Student: The target is an AMP-binding protein from Streptomyces: MERAPDTVAVVCEDQRWTYREVNERANQLARLLLQAGAGPERRIALALPRSAQTITAILAVLKTGAAYVPLDPDYPRERLAYLLRDSDPTALITTTDIAATLPTPNHTTPRVLLDHPDTTARLQTL

The starting design is a 63-residue minibinder: SRFEKEAEKFFKEMPELVELFKKYFKEKGITYKDDKEFFETVDDFIFSPERVEEVAKILKEYL

Backbone model:
Amino acid sequence: MERAPDTVAVVCEDQRWTYREVNERANQLARLLLQAGAGPERRIALALPRSAQTITAILAVLKTGAAYVPLDPDYPRERLAYLLRDSDPTALITTTDIAATLPTPNHTTPRVLLDHPDTTARLQTL
Amino acid sequence: SRFEKEAEKFFKEMPELVELFKKYFKEKGITYKDDKEFFETVDDFIFSPERVEEVAKILKEYL
């Protein structure tokens, strides 16, 4: 299939908007993580559904220079508590529903709730 | 699984990411018989704590 002309926006726009949207969301989330202290030598925990959202979050973490720590929400609560304590993350990216199932952190680890309106509004400004 | 179907839909719109994973799998001799098995393997990589550095290497080429 030949390359679509630059002015054929609908199909190219869908692919460009999907790519652009993922990259823009990852950039916005990365800026939020930097404000939370992300950077080289730091770890960001991810407790997200197995979905495309997780890829965007991983890209955001990598853009900050941090490492990500995947936390499967289906793990037993005690295992999640151990992994959180052992990794000592700078921030935890999760959702409201999953956060309710996670162990309460012993520290004031910032939680980034991707589905929360405050997070959505902040990301739009970044 | 549900992740496999959602990942397949997501990756259909991001062929560059698919190619990065396929390139890495070929380099490492990791095989798959069809698209379903490919996405199951990607899921295994992404959510394996032991493979975080490999996933980071793959995705950093996208960045």

What is the site like?

Tutor: The target offers a hydrophobic patch around Ile55, Ile58, Leu59 and Leu62, bordered by Tyr19, Arg50 and a strand carrying Tyr68 and Pro70. All structures and binding effects here are computed rather than measured.

Student: The first variant carries K9A and I46L. Binder Lys9, in helix 1, has no steady contact, while Ile46, in helix 3, rests on target Ile55. Would you expect the pair to loosen the hold?

Tutor: No, it is predicted to tighten, and this becomes the reference, the design that substitutions build on and are compared with. Leu46 meets target Ile58 and makes a backbone hydrogen bond to Tyr68. Leucine's shape may fit better, though neither substitution is tested alone.

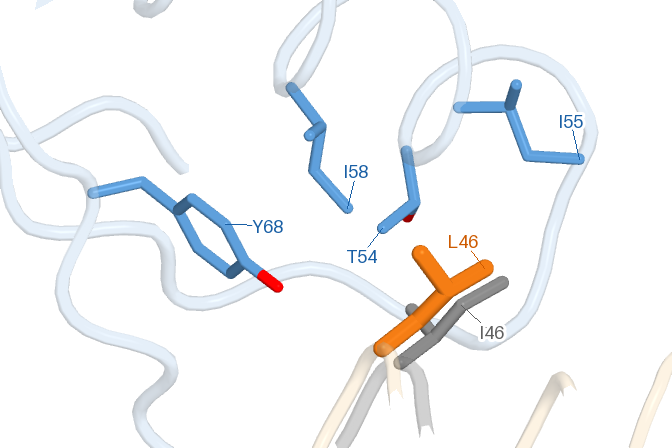
I46L, with the old side chain gray, the new one orange, and target Thr54, Ile55, Ile58 and Tyr68 blue. The close-ups each come from a single predicted structure, whose polar contacts are dashed; the text follows the consensus of the predictions, so the two can differ.

Student: L46E replaces that leucine, and L59V shortens a helix 4 residue touching target Leu62. Would binding get stronger?

Tutor: No, it is predicted to weaken greatly, and no reliable pose emerges. Burying a charge beside target Ile58 is a plausible cause, but L59V may contribute.

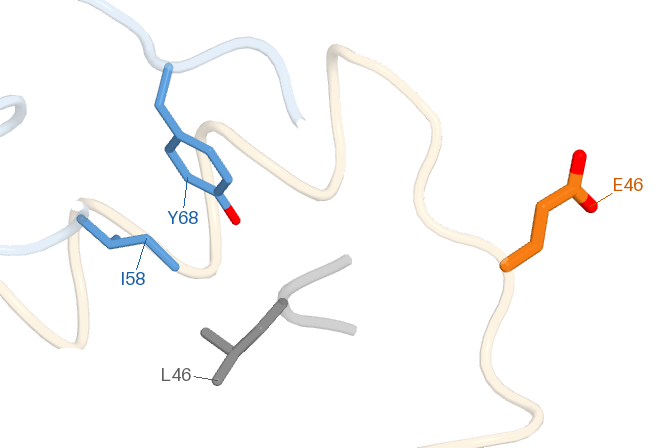
L46E laid onto the reference pose, with target Ile58 and Tyr68.

Student: Binder Glu4, in helix 1, touches target Arg50, and the binder's loop residue Met14 touches target Val22. Do E4D and M14I hurt binding?

Tutor: No, predicted binding is essentially unchanged, so the reference stays. Asp4 only grazes target Arg50 and Ser51, while Ile14 keeps the contact with target Val22, apparently an adequate hydrophobic replacement.

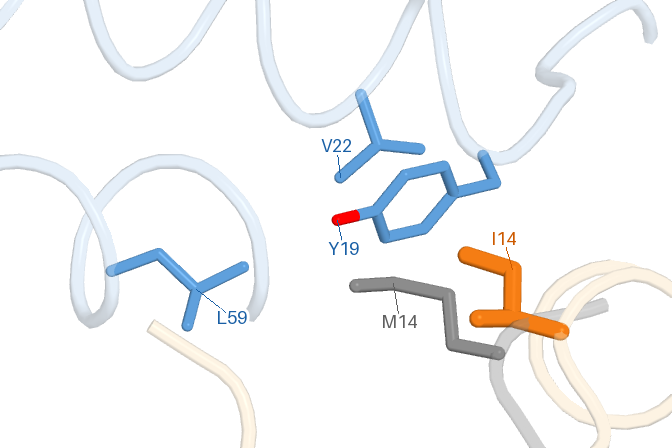
M14I with target Tyr19, Val22 and Leu59.

Student: Binder Ala56, in helix 4, just brushes target Leu62. Would you expect A56E to loosen the hold?

Tutor: Yes, the modelled hold loosens. Glu56 reaches target Leu62, Ala67 and Tyr68, but the added contact probably cannot repay the cost of stripping water from a carboxylate.

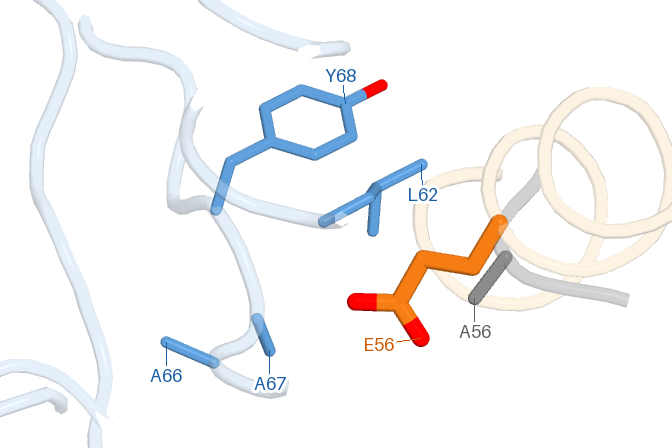
A56E with target Leu62, Ala66, Ala67 and Tyr68.

Student: Binder Arg2, in helix 1, forms a salt bridge with target Asp72 and lies against the like-charged Arg50. The binder's terminal Leu63 touches target Leu62 and Lys63. With R2Q and L63E, would binding get stronger?

Tutor: No, it is expected to weaken instead. Gln2 has no steady contact, and Glu63 hardly reaches target Lys63. The lost salt bridge, the lost hydrophobic packing or both could be responsible.

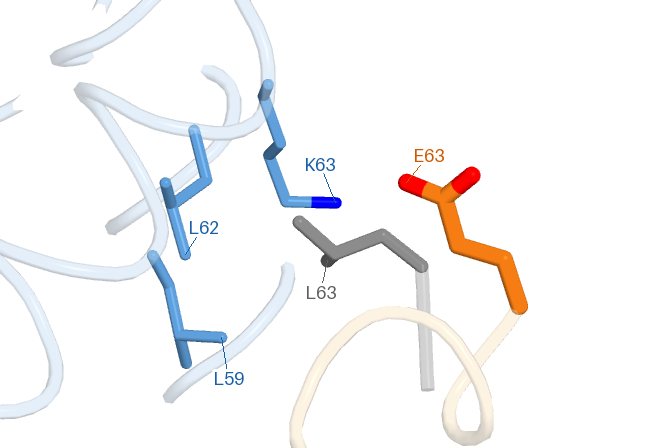
L63E with target Leu59, Leu62 and Lys63.

Student: Binder Leu46 sits on target Ile58, and binder Val52, in helix 4, on target Tyr68 and Pro70. Do L46A and V52I hurt binding?

Tutor: Yes, predicted binding suffers badly, with no dependable pose. Alanine may leave a cavity, or isoleucine may crowd the target's strand.

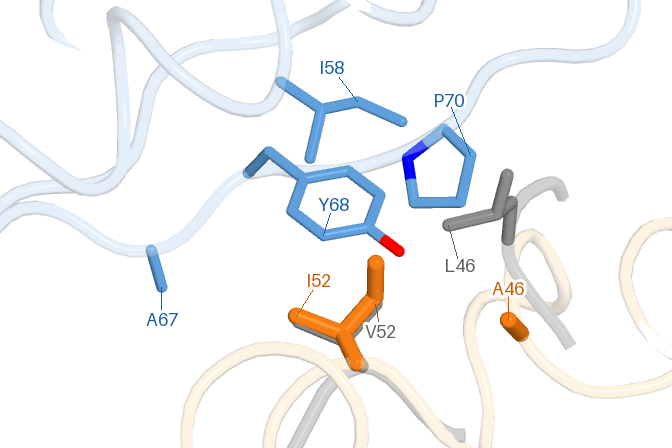
V52I and L46A laid onto the reference pose, with target Ile58, Ala67, Tyr68 and Pro70.

Student: Binder Phe45, in helix 3, only skims target Tyr68. Would you expect F45V to loosen the hold?

Tutor: Yes, the computed hold loosens. Val45 makes no steady contact and the pose shifts. Valine is small and branches near the backbone, so it may support this helix less well.

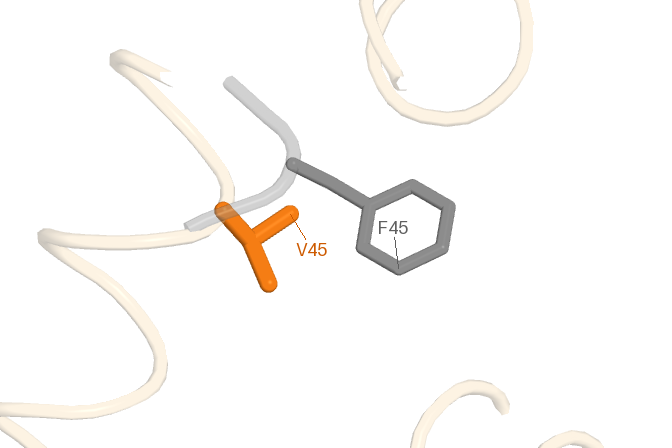
F45V, with no target residue close enough to draw.

Student: Suppose L46E comes with L63F, replacing the leucines on target Ile58 and on target Leu62 and Lys63. Would binding get stronger?

Tutor: No, the prediction is far weaker, without a trustworthy pose. Both variants containing Glu46 fare this way, which points toward the buried charge without isolating it.

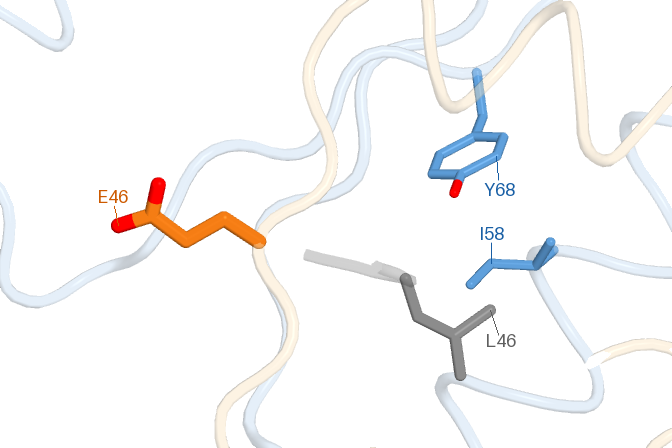
L46E placed on the reference pose, beside target Ile58 and Tyr68.

Student: Binder Asp43, in helix 3, forms a salt bridge with target Arg50. Does D43M hurt binding?

Tutor: No, it is predicted to help, and this becomes the reference. Met43 lies against target Arg50, Ser51 and Ile55. The pose shifts, and binder Asp44 takes over the salt bridge, so the design seems to gain nonpolar packing while keeping a charge partner for the arginine.

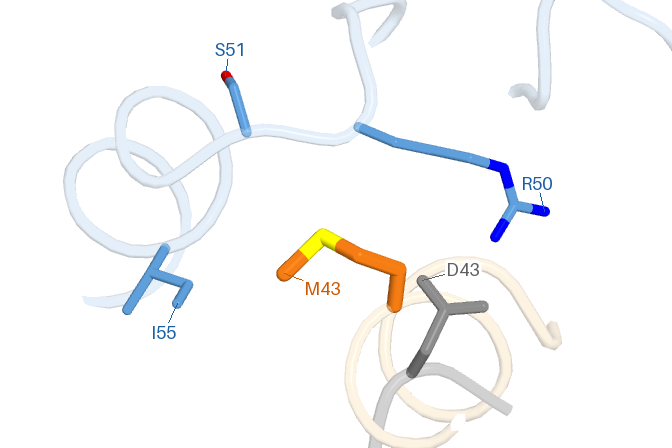
D43M with target Arg50, Ser51 and Ile55.

Student: Binder Arg2 now has no steady contact, and Phe45 still skims target Tyr68. Would you expect R2S and F45L to loosen the hold?

Tutor: No, the modelled hold is about the same, and the reference stays. Ser2 has no steady contact either, and Leu45 grazes target Tyr68. Leucine may supply bulk and helix support that valine lacks.

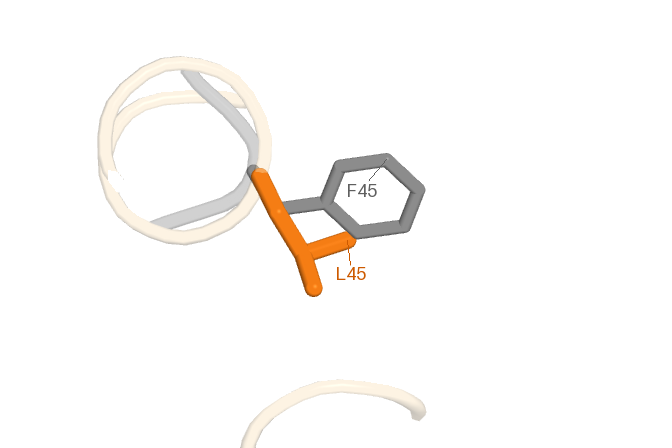
F45L, with no target residue near enough to show.

Student: Binder Leu46 now touches target Ile55 and Ile58 and keeps its backbone bond to Tyr68. With L46F, would binding get stronger?

Tutor: No, it is predicted to weaken instead. Phe46 keeps all those partners, so the contacts don't explain the loss. Perhaps a rigid ring fits the space less comfortably.

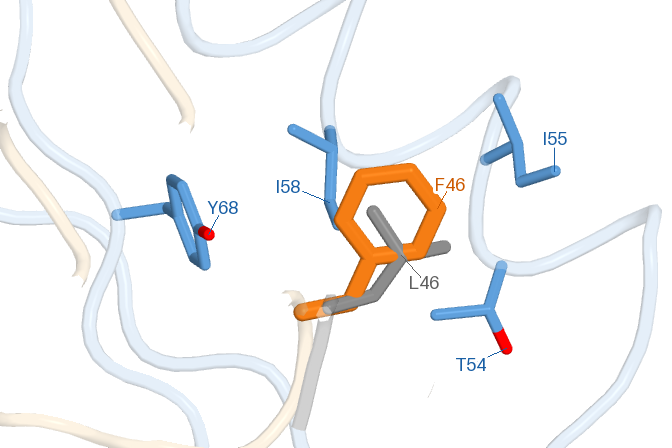
L46F with target Thr54, Ile55, Ile58 and Tyr68.

Student: In binder helix 3, Phe39 touches target Ser51 and Asp44 pairs with target Arg50. Do F39M and D44E hurt binding?

Tutor: Yes, computed binding falls sharply. Met39 has no steady contact, and Glu44 scarcely reaches the arginine. The salt bridge may depend on side-chain length as well as charge, though losing the phenylalanine could also matter.

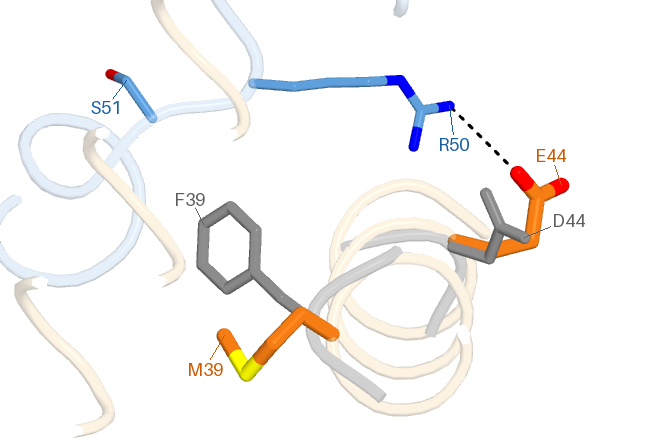
D44E and F39M with target Arg50 and Ser51.

Student: Binder Phe3, in helix 1, brushes target Arg50, while binder Leu46 sits on target Ile55 and Ile58. Would you expect F3L and L46Y to loosen the hold?

Tutor: Yes, the predicted hold loosens greatly. Leu3 has no steady contact. Tyr46 still meets both isoleucines but loses the backbone bond to target Tyr68. That suggests again that a ring fits poorly here, although F3L may share the blame.

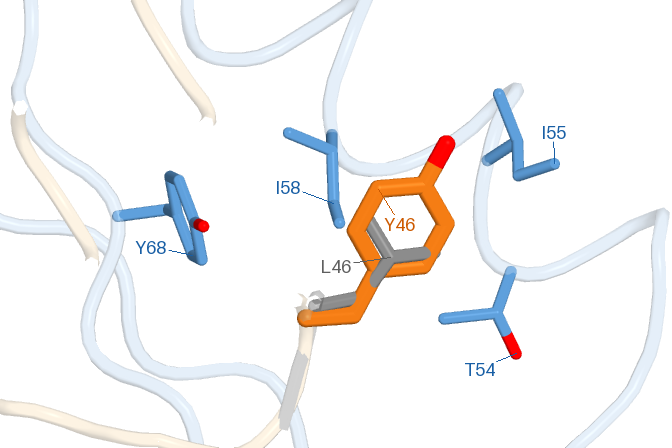
L46Y with target Thr54, Ile55, Ile58 and Tyr68.

Student: Ala7 and Lys12, in binder helix 1, have no steady contacts in the reference. With A7M and K12G, would binding get stronger?

Tutor: Yes, it is predicted to, and this becomes the reference. Met7 has no steady contact, Gly12 grazes target Thr18, and binder Lys60 now meets target Leu62. These small changes don't clearly explain the gain.

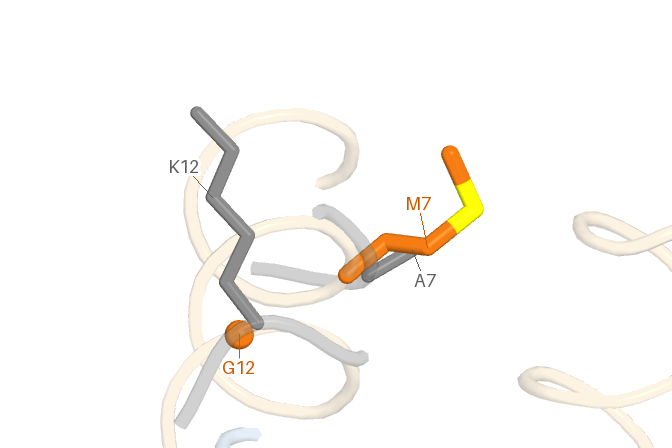
K12G and A7M, with the old binder laid onto the new pose and no target residue close enough to draw.

Student: In binder helix 4, Ala56 touches target Leu62, and Tyr62 rests on target Tyr19 and Leu59. Do A56K and Y62D hurt binding?

Tutor: Yes, modelled binding is much weaker. Lys56 still touches target Leu62, but Asp62 has no steady partner and the pose shifts. Losing the aromatic packing is a likely cause, and the charge at binder position 56 may add to it.

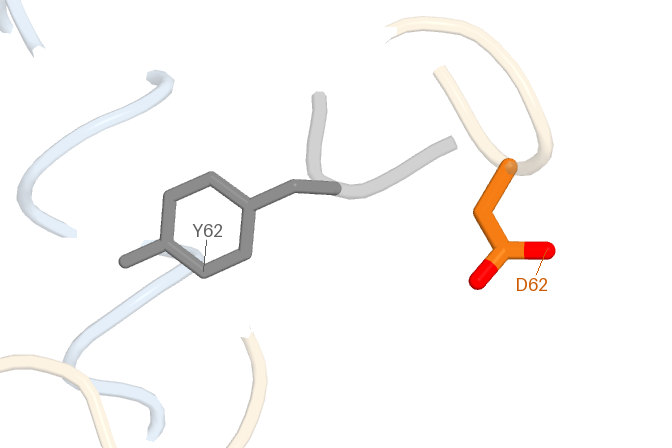
Y62D, with the old binder laid onto the new pose and no target residue near enough to show.

Student: Binder Met43 touches target Arg50 and Ile55, and Ser48, in a binder loop, skims target Pro70. Would you expect M43F and S48N to loosen the hold?

Tutor: No, the computed hold is essentially unchanged, so the reference stays. Phe43 meets target Arg50, Ser51, Thr54 and Ile55, and Asn48 still skims the proline. Binder Met14 loses target Ala52 and Ile55, so gains and losses may cancel.

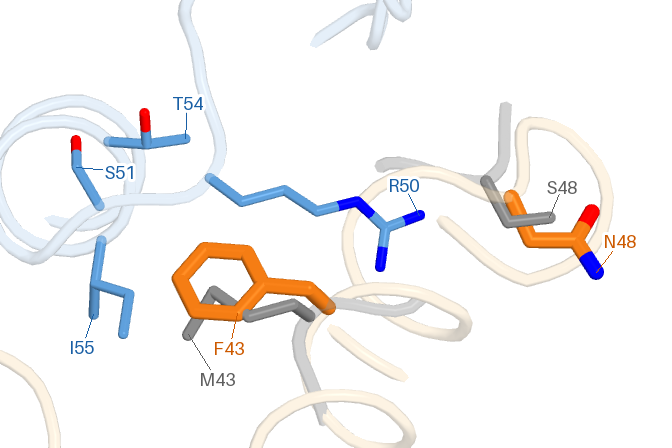
M43F and S48N with target Arg50, Ser51, Thr54 and Ile55, the old binder laid onto the new pose.

Student: Binder Asp35, in helix 3, has no steady contact, and Tyr62 lies on target Tyr19 and Leu59. Do D35N and Y62F hurt binding?

Tutor: No, they are predicted to help, giving a new reference. Asn35 makes no steady contact, Phe62 keeps both partners, and binder Met7 settles onto target Ser51 and Ala52. A ring without the hydroxyl may be easier to bury, but removing the aspartate's charge could also count.

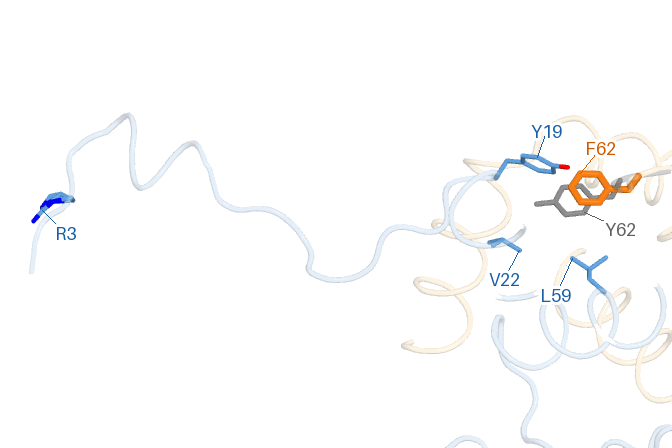
Y62F with target Arg3, Tyr19, Val22 and Leu59.

Student: Binder Glu8, in helix 1, and Glu54, in helix 4, lack steady contacts. Would you expect E8D and E54D to loosen the hold?

Tutor: No, the predicted hold is about the same, and the reference stays. Neither aspartate engages the target, which probably explains the indifference, although binder Phe62 loses touch with target Leu59.

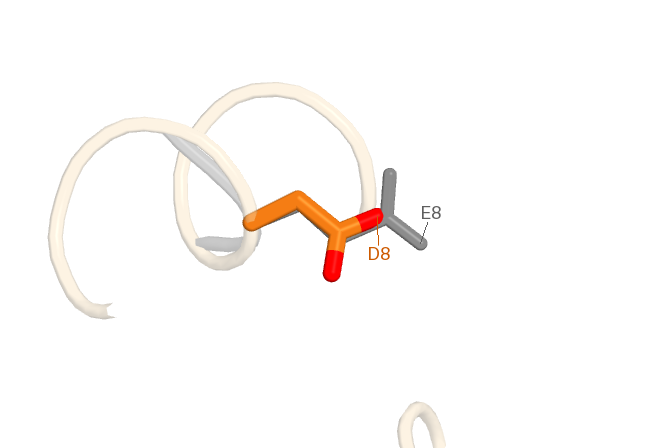
E8D, with no target residue close enough to draw.

Student: Which design is best overall?

Tutor: The one carrying A7M, K9A, K12G, D35N, D43M, I46L and Y62F. It is predicted to bind far better than the start, with a confidently modelled interface.

Its sequence is: SRFEKEMEAFFGEMPELVELFKKYFKEKGITYKDNKEFFETVMDFLFSPERVEEVAKILKEFL

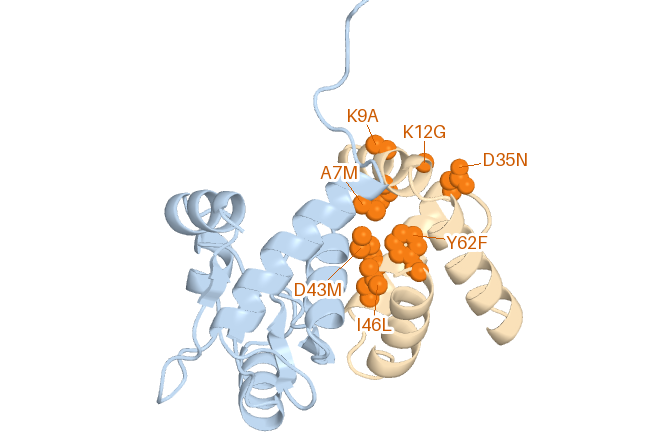
The final complex, with the target pale blue, the binder pale orange and side chains that differ from the start as orange spheres.

Student: What does this target want from a binder?

Tutor: The predictions favor a hydrophobic face with a closely fitted center. Binder position 46 does best with leucine, against target Ile55 and Ile58 and with a backbone bond to Tyr68. Position 43 favors methionine over aspartate and seems to tolerate phenylalanine, while binder Asp44 pairs with target Arg50. Binder position 62 favors an aromatic ring against target Tyr19 and Leu59.

Around these, the binder's Phe10, Phe47, Pro49, Val52, Leu59 and Leu63 supply nonpolar packing, and its Glu6 hydrogen-bonds to the backbone of target Ala52, though none is tested alone.

The predictions disfavor phenylalanine at binder position 46, valine at 45 and glutamate in place of the small Ala56. Less certainly, because the evidence comes from paired substitutions, they also argue against glutamate, alanine or tyrosine at 46, acidic residues at 62 and 63, and changing Phe39 and Asp44 together.